The target is a DUF4365 domain-containing protein from Herbidospora solisilvae.

Target sequence: MLKDDGVHWRLSRDHYDALRDPHTYNRKILVVLLVPSRLGEWLEVSDEGMLLRRSAYWTCLEGGASTDTDSKTVVLPRERVFTVGQLLAILQRIGDGGAP

Starting minibinder, the first baseline: GEREAEALIVFDFEPDGRRRAKLLQQLVALLNPPRGSEEDEKEFRRRLREIARQAGVSVRFRSVS

Folding the sequences together gives this model.
């Protein structure tokens, strides 16, 4: 799931087609929320001072290439942590007539 | 530590999304709980769905049949 380059997630073709459509009135992003396993509560979080934290990653699939397969694996880049700051930046870009 | 995807969330934004900006910020804040908080998973999922509904955001949980 989470790898060196980001979160890898498989979408059904129908869902991928809905998210990649660049012609919708509303602009779209995909967010994946990762949670720690309750059994896997963590020592690595203590190094960063984060305990029991969820983390969310985002990407925009608008304009993506079609697929002939029943599913499509997308990558949410490791750098795209979905924070309030990122939300505000996305909204600003949309308001300026750009992409998310 | 091991992490699993809990929810797939689709944010869709009107070109003029300023009306919902406060609700969207509240939704994003929910995804990043305060350190040390312990949260009932069913309560978290309910709160997330409710705030997402108010904000017009689609949420799908991975294990929901």
């Amino acid at each position: 799931m989470l790898k060196d380059d980001g979160v890898h997630w498989r979408l059904s073709r129908d869902h991928y087609d809905a998210l990649r459509d660049p012609h919708t009135y509303n602009r779209k992003i995909l967010v994946v929320l990762l949670v720690p396993s309750r059994l896997g509560e963590w020592l690595e979080v203590s190094d960063e001072g984060m305990l029991l934290r969820r983390s969310a990653y985002w990407t925009c699939l608008e304009g993506g290439a079609s697929t002939d397969t029943d599913s499509k694996t997308v990558v949410l880049p490791r750098e795209r942590v979905f924070t309030v700051g990122q939300l505000l930046a996305i909204l600003q870009r949309i308001g300026d007539g750009g992409a998310p | 530590g091991e992490r699993e995807a809990e929810a797939l969330i689709v944010f869709d934004f009107e070109p003029d999304g300023r009306r919902r900006a406060k609700l969207l910020q509240q939704l994003v804040a929910l995804l990043n709980p305060p350190r040390g908080s312990e949260e009932d998973e069913k309560e978290f999922r309910r709160r997330l769905r409710e705030i997402a509904r108010q904000a017009g955001v689609s949420v799908r949980f991975r294990s929901v049949s």

All structures and binding changes here are computed predictions, not measurements.

## Mutant 1

Are E4R and E38N together a neutral change for predicted binding?

Result: No, they are beneficial, and both join the baseline. Binder position 4, on the first strand, keeps its backbone hydrogen bond to target Val35, while the new arginine also rests against Val35 and Ser37. Binder Asn38, in a loop, only grazes target Leu52.

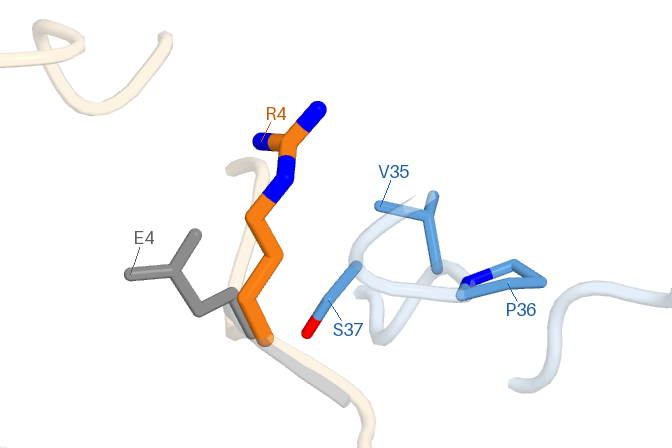
E4R beside target Val35 and Ser37, with the old side chain gray, the new one orange and target residues blue. In every panel, a dashed line is a polar contact in that particular model; the text counts only contacts that most of the models share.

## Mutant 2

Do E2P, A7H, F13L and F44Q improve the modelled fit?

Result: No, predicted binding worsens greatly. In the baseline, binder Ala7 and Phe44 touch target Leu33, and binder Phe13 sits in a hydrophobic patch of target Ile29, Leu87, Ile90, Leu91 and Ile94. The mutant cannot be placed reliably, so contacts cannot identify the harmful swap.

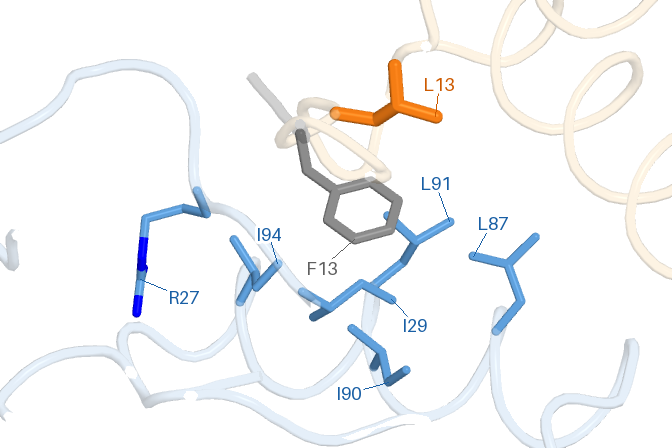
F13L among target Ile29, Leu87, Ile90, Leu91 and Ile94.

## Mutant 3

Is predicted binding lower or higher after E2P and P33A?

Result: Higher, so both loop swaps are kept. Binder Pro2 preserves the backbone bonding to target Ser37 and adds contact with Glu41. Binder Pro33 bonded to target Arg53 and leaned on Arg54; the alanine's backbone bonds to Arg54 instead.

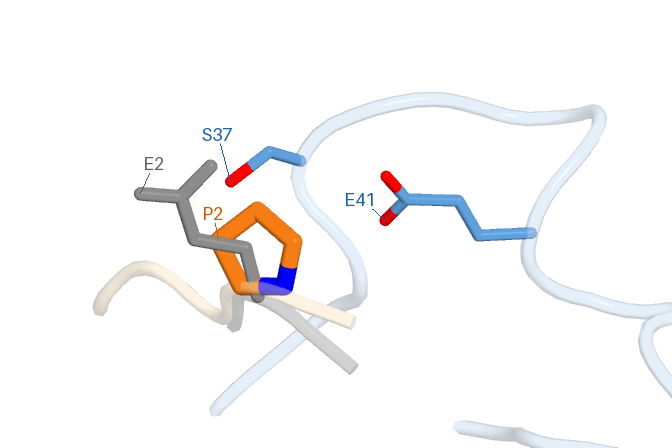
E2P beside target Ser37 and Glu41.

## Mutant 4

Is the mutant with F13N and A29Q predicted to bind worse than the baseline?

Result: Yes, far worse. Binder Asn13 touches target Arg27 but loses both the backbone bond to it and the hydrophobic patch, which probably suits a small polar amide poorly. Binder position 29 only brushes target Val84 either way.

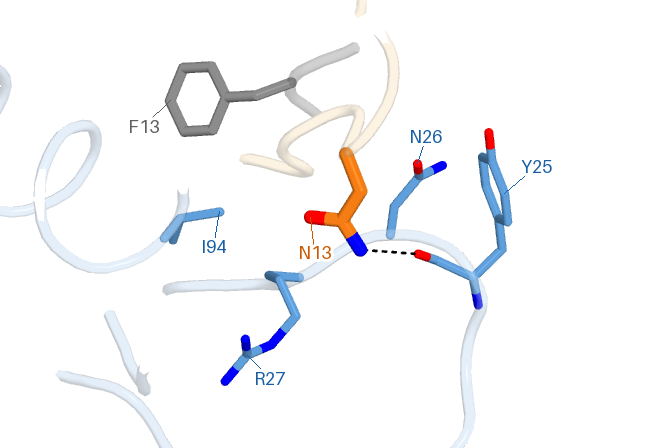
F13N near target Arg27 and Ile94, with the old binder laid onto the new pose.

## Mutant 5

Are F13R and R35K neutral as far as computed binding goes?

Result: No, they are highly detrimental. Binder Arg13 leaves the hydrophobic patch, bonding to the backbone of target Thr24 and Tyr25 near the like-charged Arg27. Binder Lys35 retains target Leu39 but loses Trp42. The pose shifts and the first strand pairs in a different register, suggesting that position 13 normally anchors it.

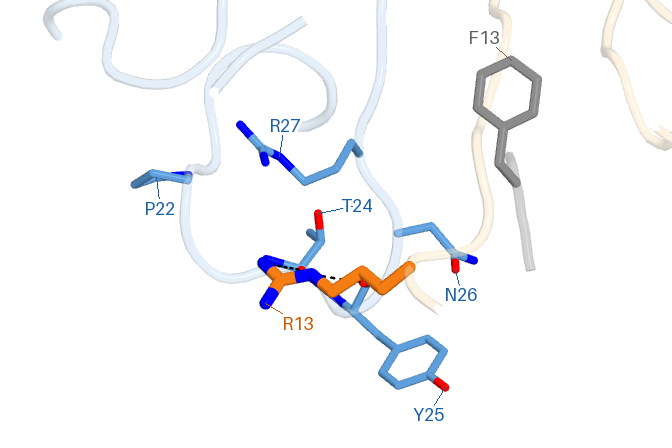
F13R near target Thr24, Tyr25 and Arg27, with the old binder laid onto the new pose.

## Mutant 6

Do R4L, F11P, F13A and R35E improve complementarity with the target?

Result: No, predicted binding falls sharply, and no dependable pose emerges. In the baseline, binder Phe11 pairs with the backbone of target Ile29 and contacts Val31 and Phe82. Proline lacks the amide hydrogen used in strand pairing, and alanine at 13 removes hydrophobic bulk; either could contribute.

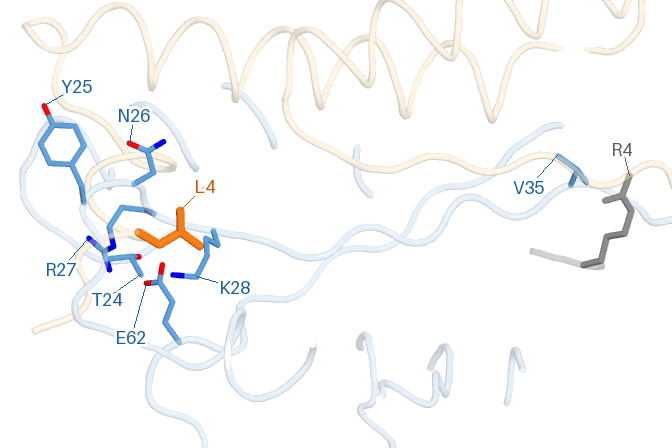
R4L with target residues including Val35, the mutant laid onto the earlier design's pose.

## Mutant 7

Is computed binding lower or higher after R3I and V10A?

Result: Much lower. On the binder's first strand, position 3 trades hydrogen bonds to target Arg53 and Ser55 for nonpolar contact with Met1, Leu34 and Trp42. Binder Ala10 hardly reaches target Leu19, which valine covered, possibly leaving a gap. The salt bridge from binder Glu39 to target Arg54 also disappears.

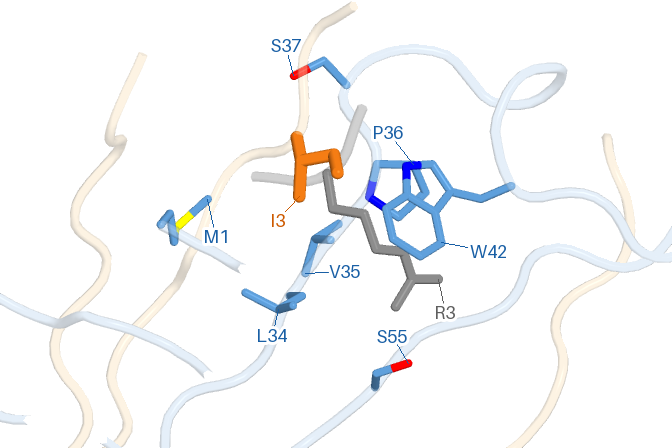
R3I among target Met1, Leu34, Trp42 and Ser55.

## Mutant 8

Are F13W and V28H expected to make binding worse?

Result: Yes, much worse, with no trustworthy placement. Binder Val28, on the first helix, normally nestles against target Phe82, Thr83, Val84 and Leu87. Histidine may be too large or polar there, or tryptophan may crowd the patch around binder position 13.

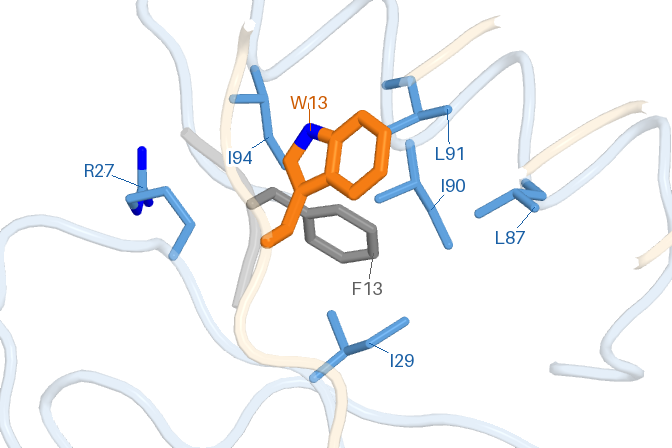
F13W among target Ile29, Leu87, Leu91 and Ile94.

## Mutant 9

Do E14G and L24V amount to a neutral change in predicted binding?

Result: No, they are very damaging, and the pose becomes uncertain. Binder Leu24 reaches from the first helix to target Leu87 and Leu91, where valine may fall short. Binder Glu14 scarcely meets the target, though glycine could loosen its loop.

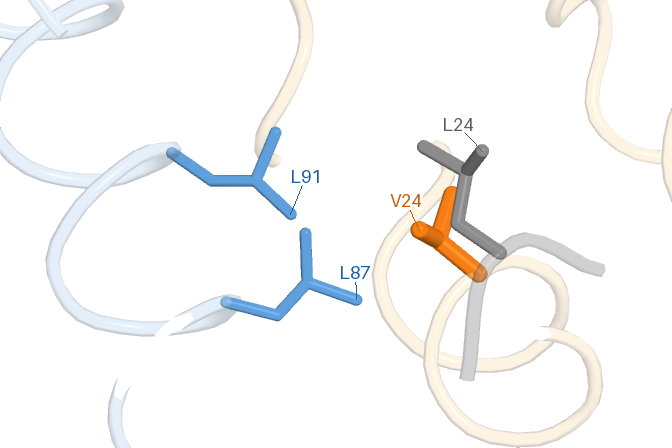
L24V beside target Leu87 and Leu91.

## Mutant 10

Do D12E, F13L, L31M and N32L make the interface more complementary?

Result: Yes, predicted binding improves, and all four enter the baseline. Binder Leu32 exchanges asparagine's bond to the target Phe82 backbone for packing against Ser55 and Thr83. Other contacts thin out: binder Glu12 only skims target Asn26, and binder Met31 keeps target Phe82 but loses Leu33. Binder Leu13 still pairs with target Arg27 and touches Ile29, Leu91 and Ile94, so F13L alone probably does not explain mutant 2.

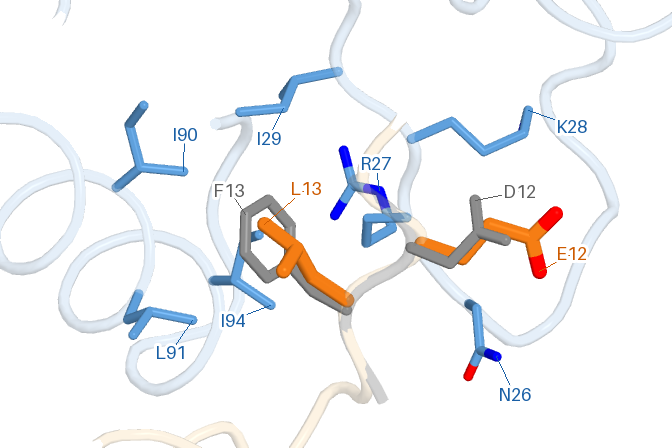
F13L and D12E near target Asn26, Arg27, Ile29, Leu91 and Ile94.

## Mutant 11

Does modelled binding go down or up with R35V and F44L?

Result: Down. Binder Val35 removes a positive charge near target Arg54, but the second strand loses its backbone pairing with target Leu52. On the binder's second helix, Leu44 keeps target Arg54 but loses Leu33. These losses seem to outweigh any relief from repulsion.

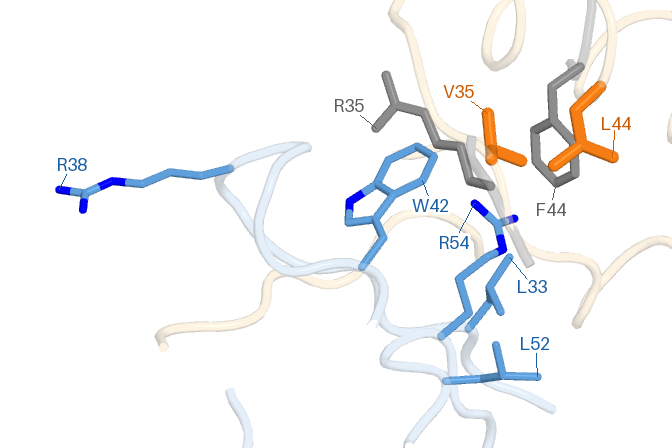
R35V and F44L near target Leu33, Leu52 and Arg54.

## Mutant 12

Does the mutant with L8Y and V28H trail the baseline in predicted binding?

Result: Yes, by a wide margin, and its pose is unresolved. Binder Leu8 lies against target Trp9 and Leu30, where tyrosine may be too bulky. V28H recurs in a large loss, casting suspicion on it, though it never appears alone.

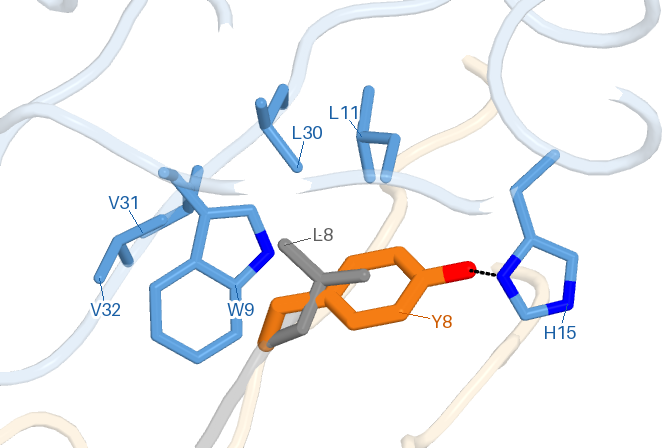
L8Y beside target Trp9 and Leu30.

## Mutant 13

Are R3L, L13I, E14Y and S37N collectively neutral for computed binding?

Result: Yes, roughly neutral, so the baseline stands. Binder Leu3 gives up arginine's hydrogen bonds and meets target Leu2 and Pro36. Binder Ile13 loses target Ile29, while binder Tyr14 settles against target Tyr25 and Asn26. Binder position 37 stays marginal. Gains and losses may cancel.

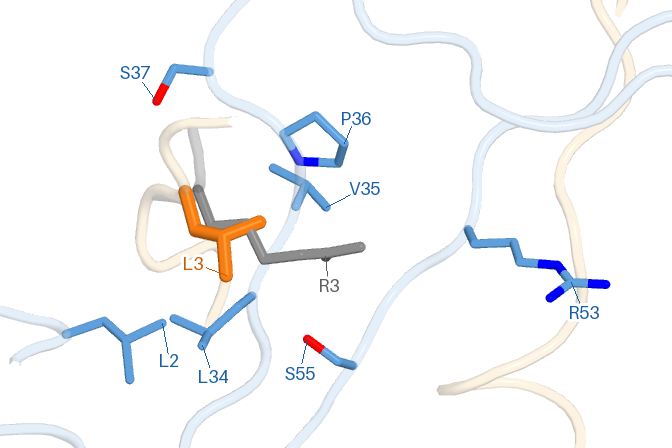
R3L near target Leu2, Pro36, Arg53 and Ser55.

## Mutant 14

Do R4M and L8F improve the fit to the target?

Result: No, predicted binding worsens. Binder Met4 keeps its backbone bond to target Val35 but shifts its packing to Ser37. Binder Phe8 touches target Trp9 and Leu30 just as leucine does, so the contacts offer little explanation.

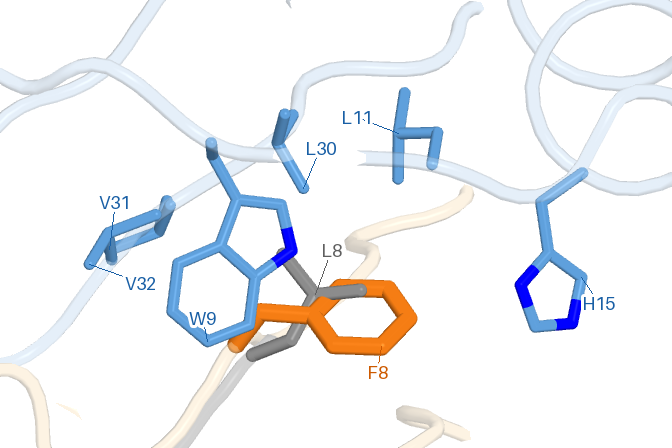
L8F beside target Trp9 and Leu30.

## Mutant 15

Is expected binding lower or higher after A7R, L8K, V28T and A29V?

Result: Far lower, with no convincing pose. The first two swaps put charges where the binder's strand meets target Leu33, Trp9 and Leu30, and binder Thr28 adds a hydroxyl at another largely nonpolar site. Burying these groups is plausibly costly.

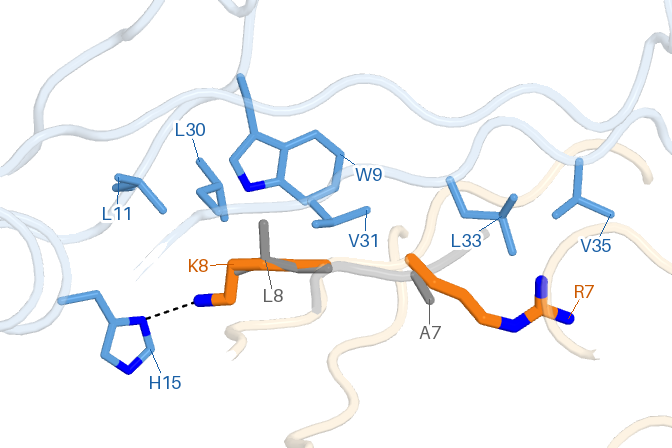
L8K and A7R near target Trp9, Leu30 and Leu33.

## Mutant 16

Is the mutant with P2D, E12Q, E14W and L24T a weaker predicted binder than the baseline?

Result: Yes, far weaker, and its placement is unreliable. Binder Pro2 touches target Glu41, which could repel aspartate. Binder Leu24 touches target Leu91, and shortening it again accompanies a large loss. Binder positions 12 and 14 have little contact to lose.

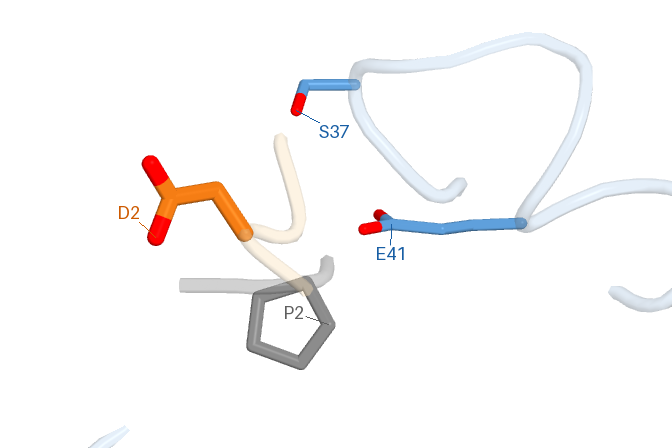
P2D beside target Ser37 and Glu41.

## Mutant 17

Is the pair L8M and F11L neutral for modelled binding?

Result: No, it is strongly detrimental. Binder Met8 adds target Leu11 to its contacts, and binder Leu11 keeps phenylalanine's partners, so local contacts do not explain the drop. The aromatic ring may fill its site better. The binder's first helix also changes contacts, losing target Ser55, Leu87 and Leu88 while gaining others.

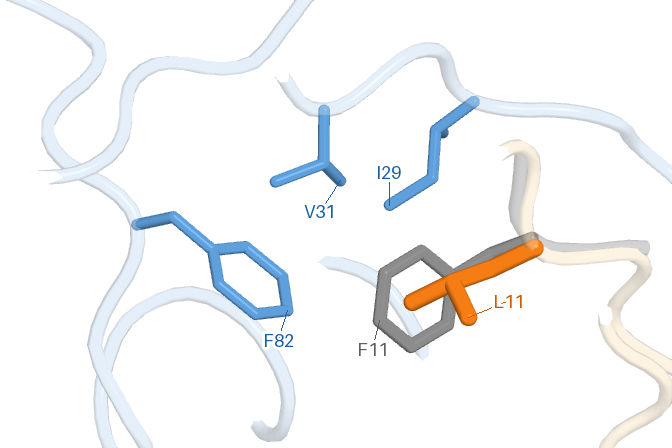
F11L among target Ile29, Val31 and Phe82.

## Mutant 18

Do R3V, E14A, R19Y and E50R improve complementarity at the interface?

Result: Yes, predicted binding improves, and all four are kept. Binder Val3 gives up hydrogen bonds to target Arg53 and Ser55 but retains Leu34 and Val35 and adds Leu2. Binder Tyr19 reaches from a loop to target Leu91, whereas arginine had no lasting contact. Binder positions 14 and 50 make little or no contact, so added nonpolar packing is a plausible cause.

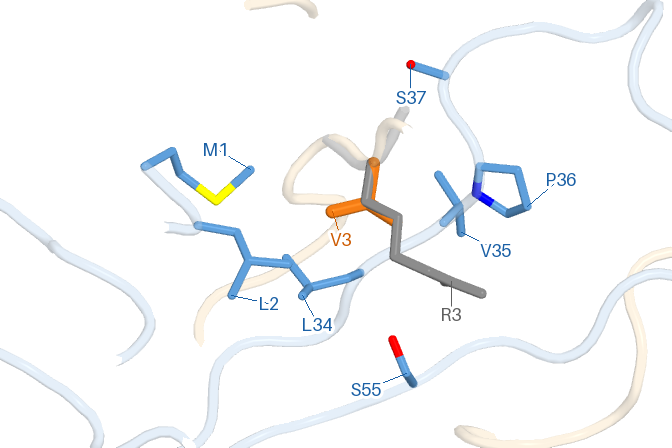
R3V among target Leu2, Leu34 and Val35.

## What the predictions favor

Mutant 18 is the best design overall, predicted to bind far better than the start, with a confidently modelled interface. It combines the swaps of mutants 1, 3, 10 and 18.

Final sequence: GPVRAEALIVFELAPDGRYRAKLLQQLVALMLAPRGSNEDEKEFRRRLRRIARQAGVSVRFRSVS

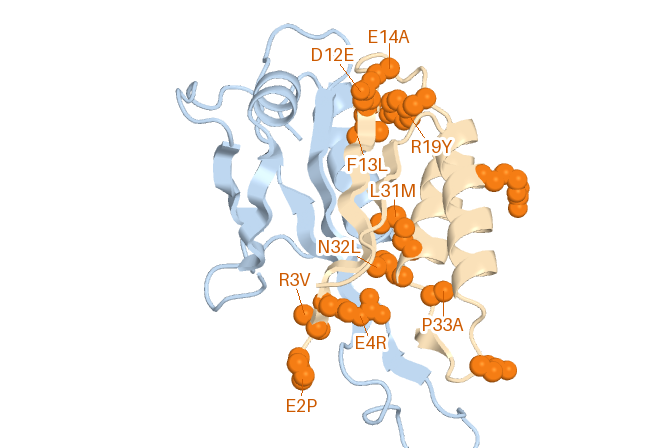
The final complex, with the target pale blue, the binder pale orange and side chains that differ from the start as orange spheres.

The predictions favor a binder strand that pairs with the target backbone from Arg27 to Ser37 and carries well-sized nonpolar side chains. Binder Leu8 meets target Trp9 and Leu30, binder Val10 meets target Leu19, and binder Phe11 meets target Ile29, Val31 and Phe82. Binder position 13 accepts phenylalanine, leucine or isoleucine against target Leu91 and Ile94.

Around this core, favored designs carry binder Pro2, Val3 and Arg4, with Tyr19 and Val28 against the target's helix, Met31 on target Phe82 and Leu32 on target Ser55. They retain binder Leu24, binder Phe44 on target Leu33, and the backbone bond from binder Arg35 to target Leu52.

Because swaps come in groups, single-position lessons remain inferences. The predictions disfavor polar or charged residues at binder positions 7, 8, 13 and 28, aromatic rings at 8, proline within the paired strand, and smaller side chains at 10, 11, 24 and 44.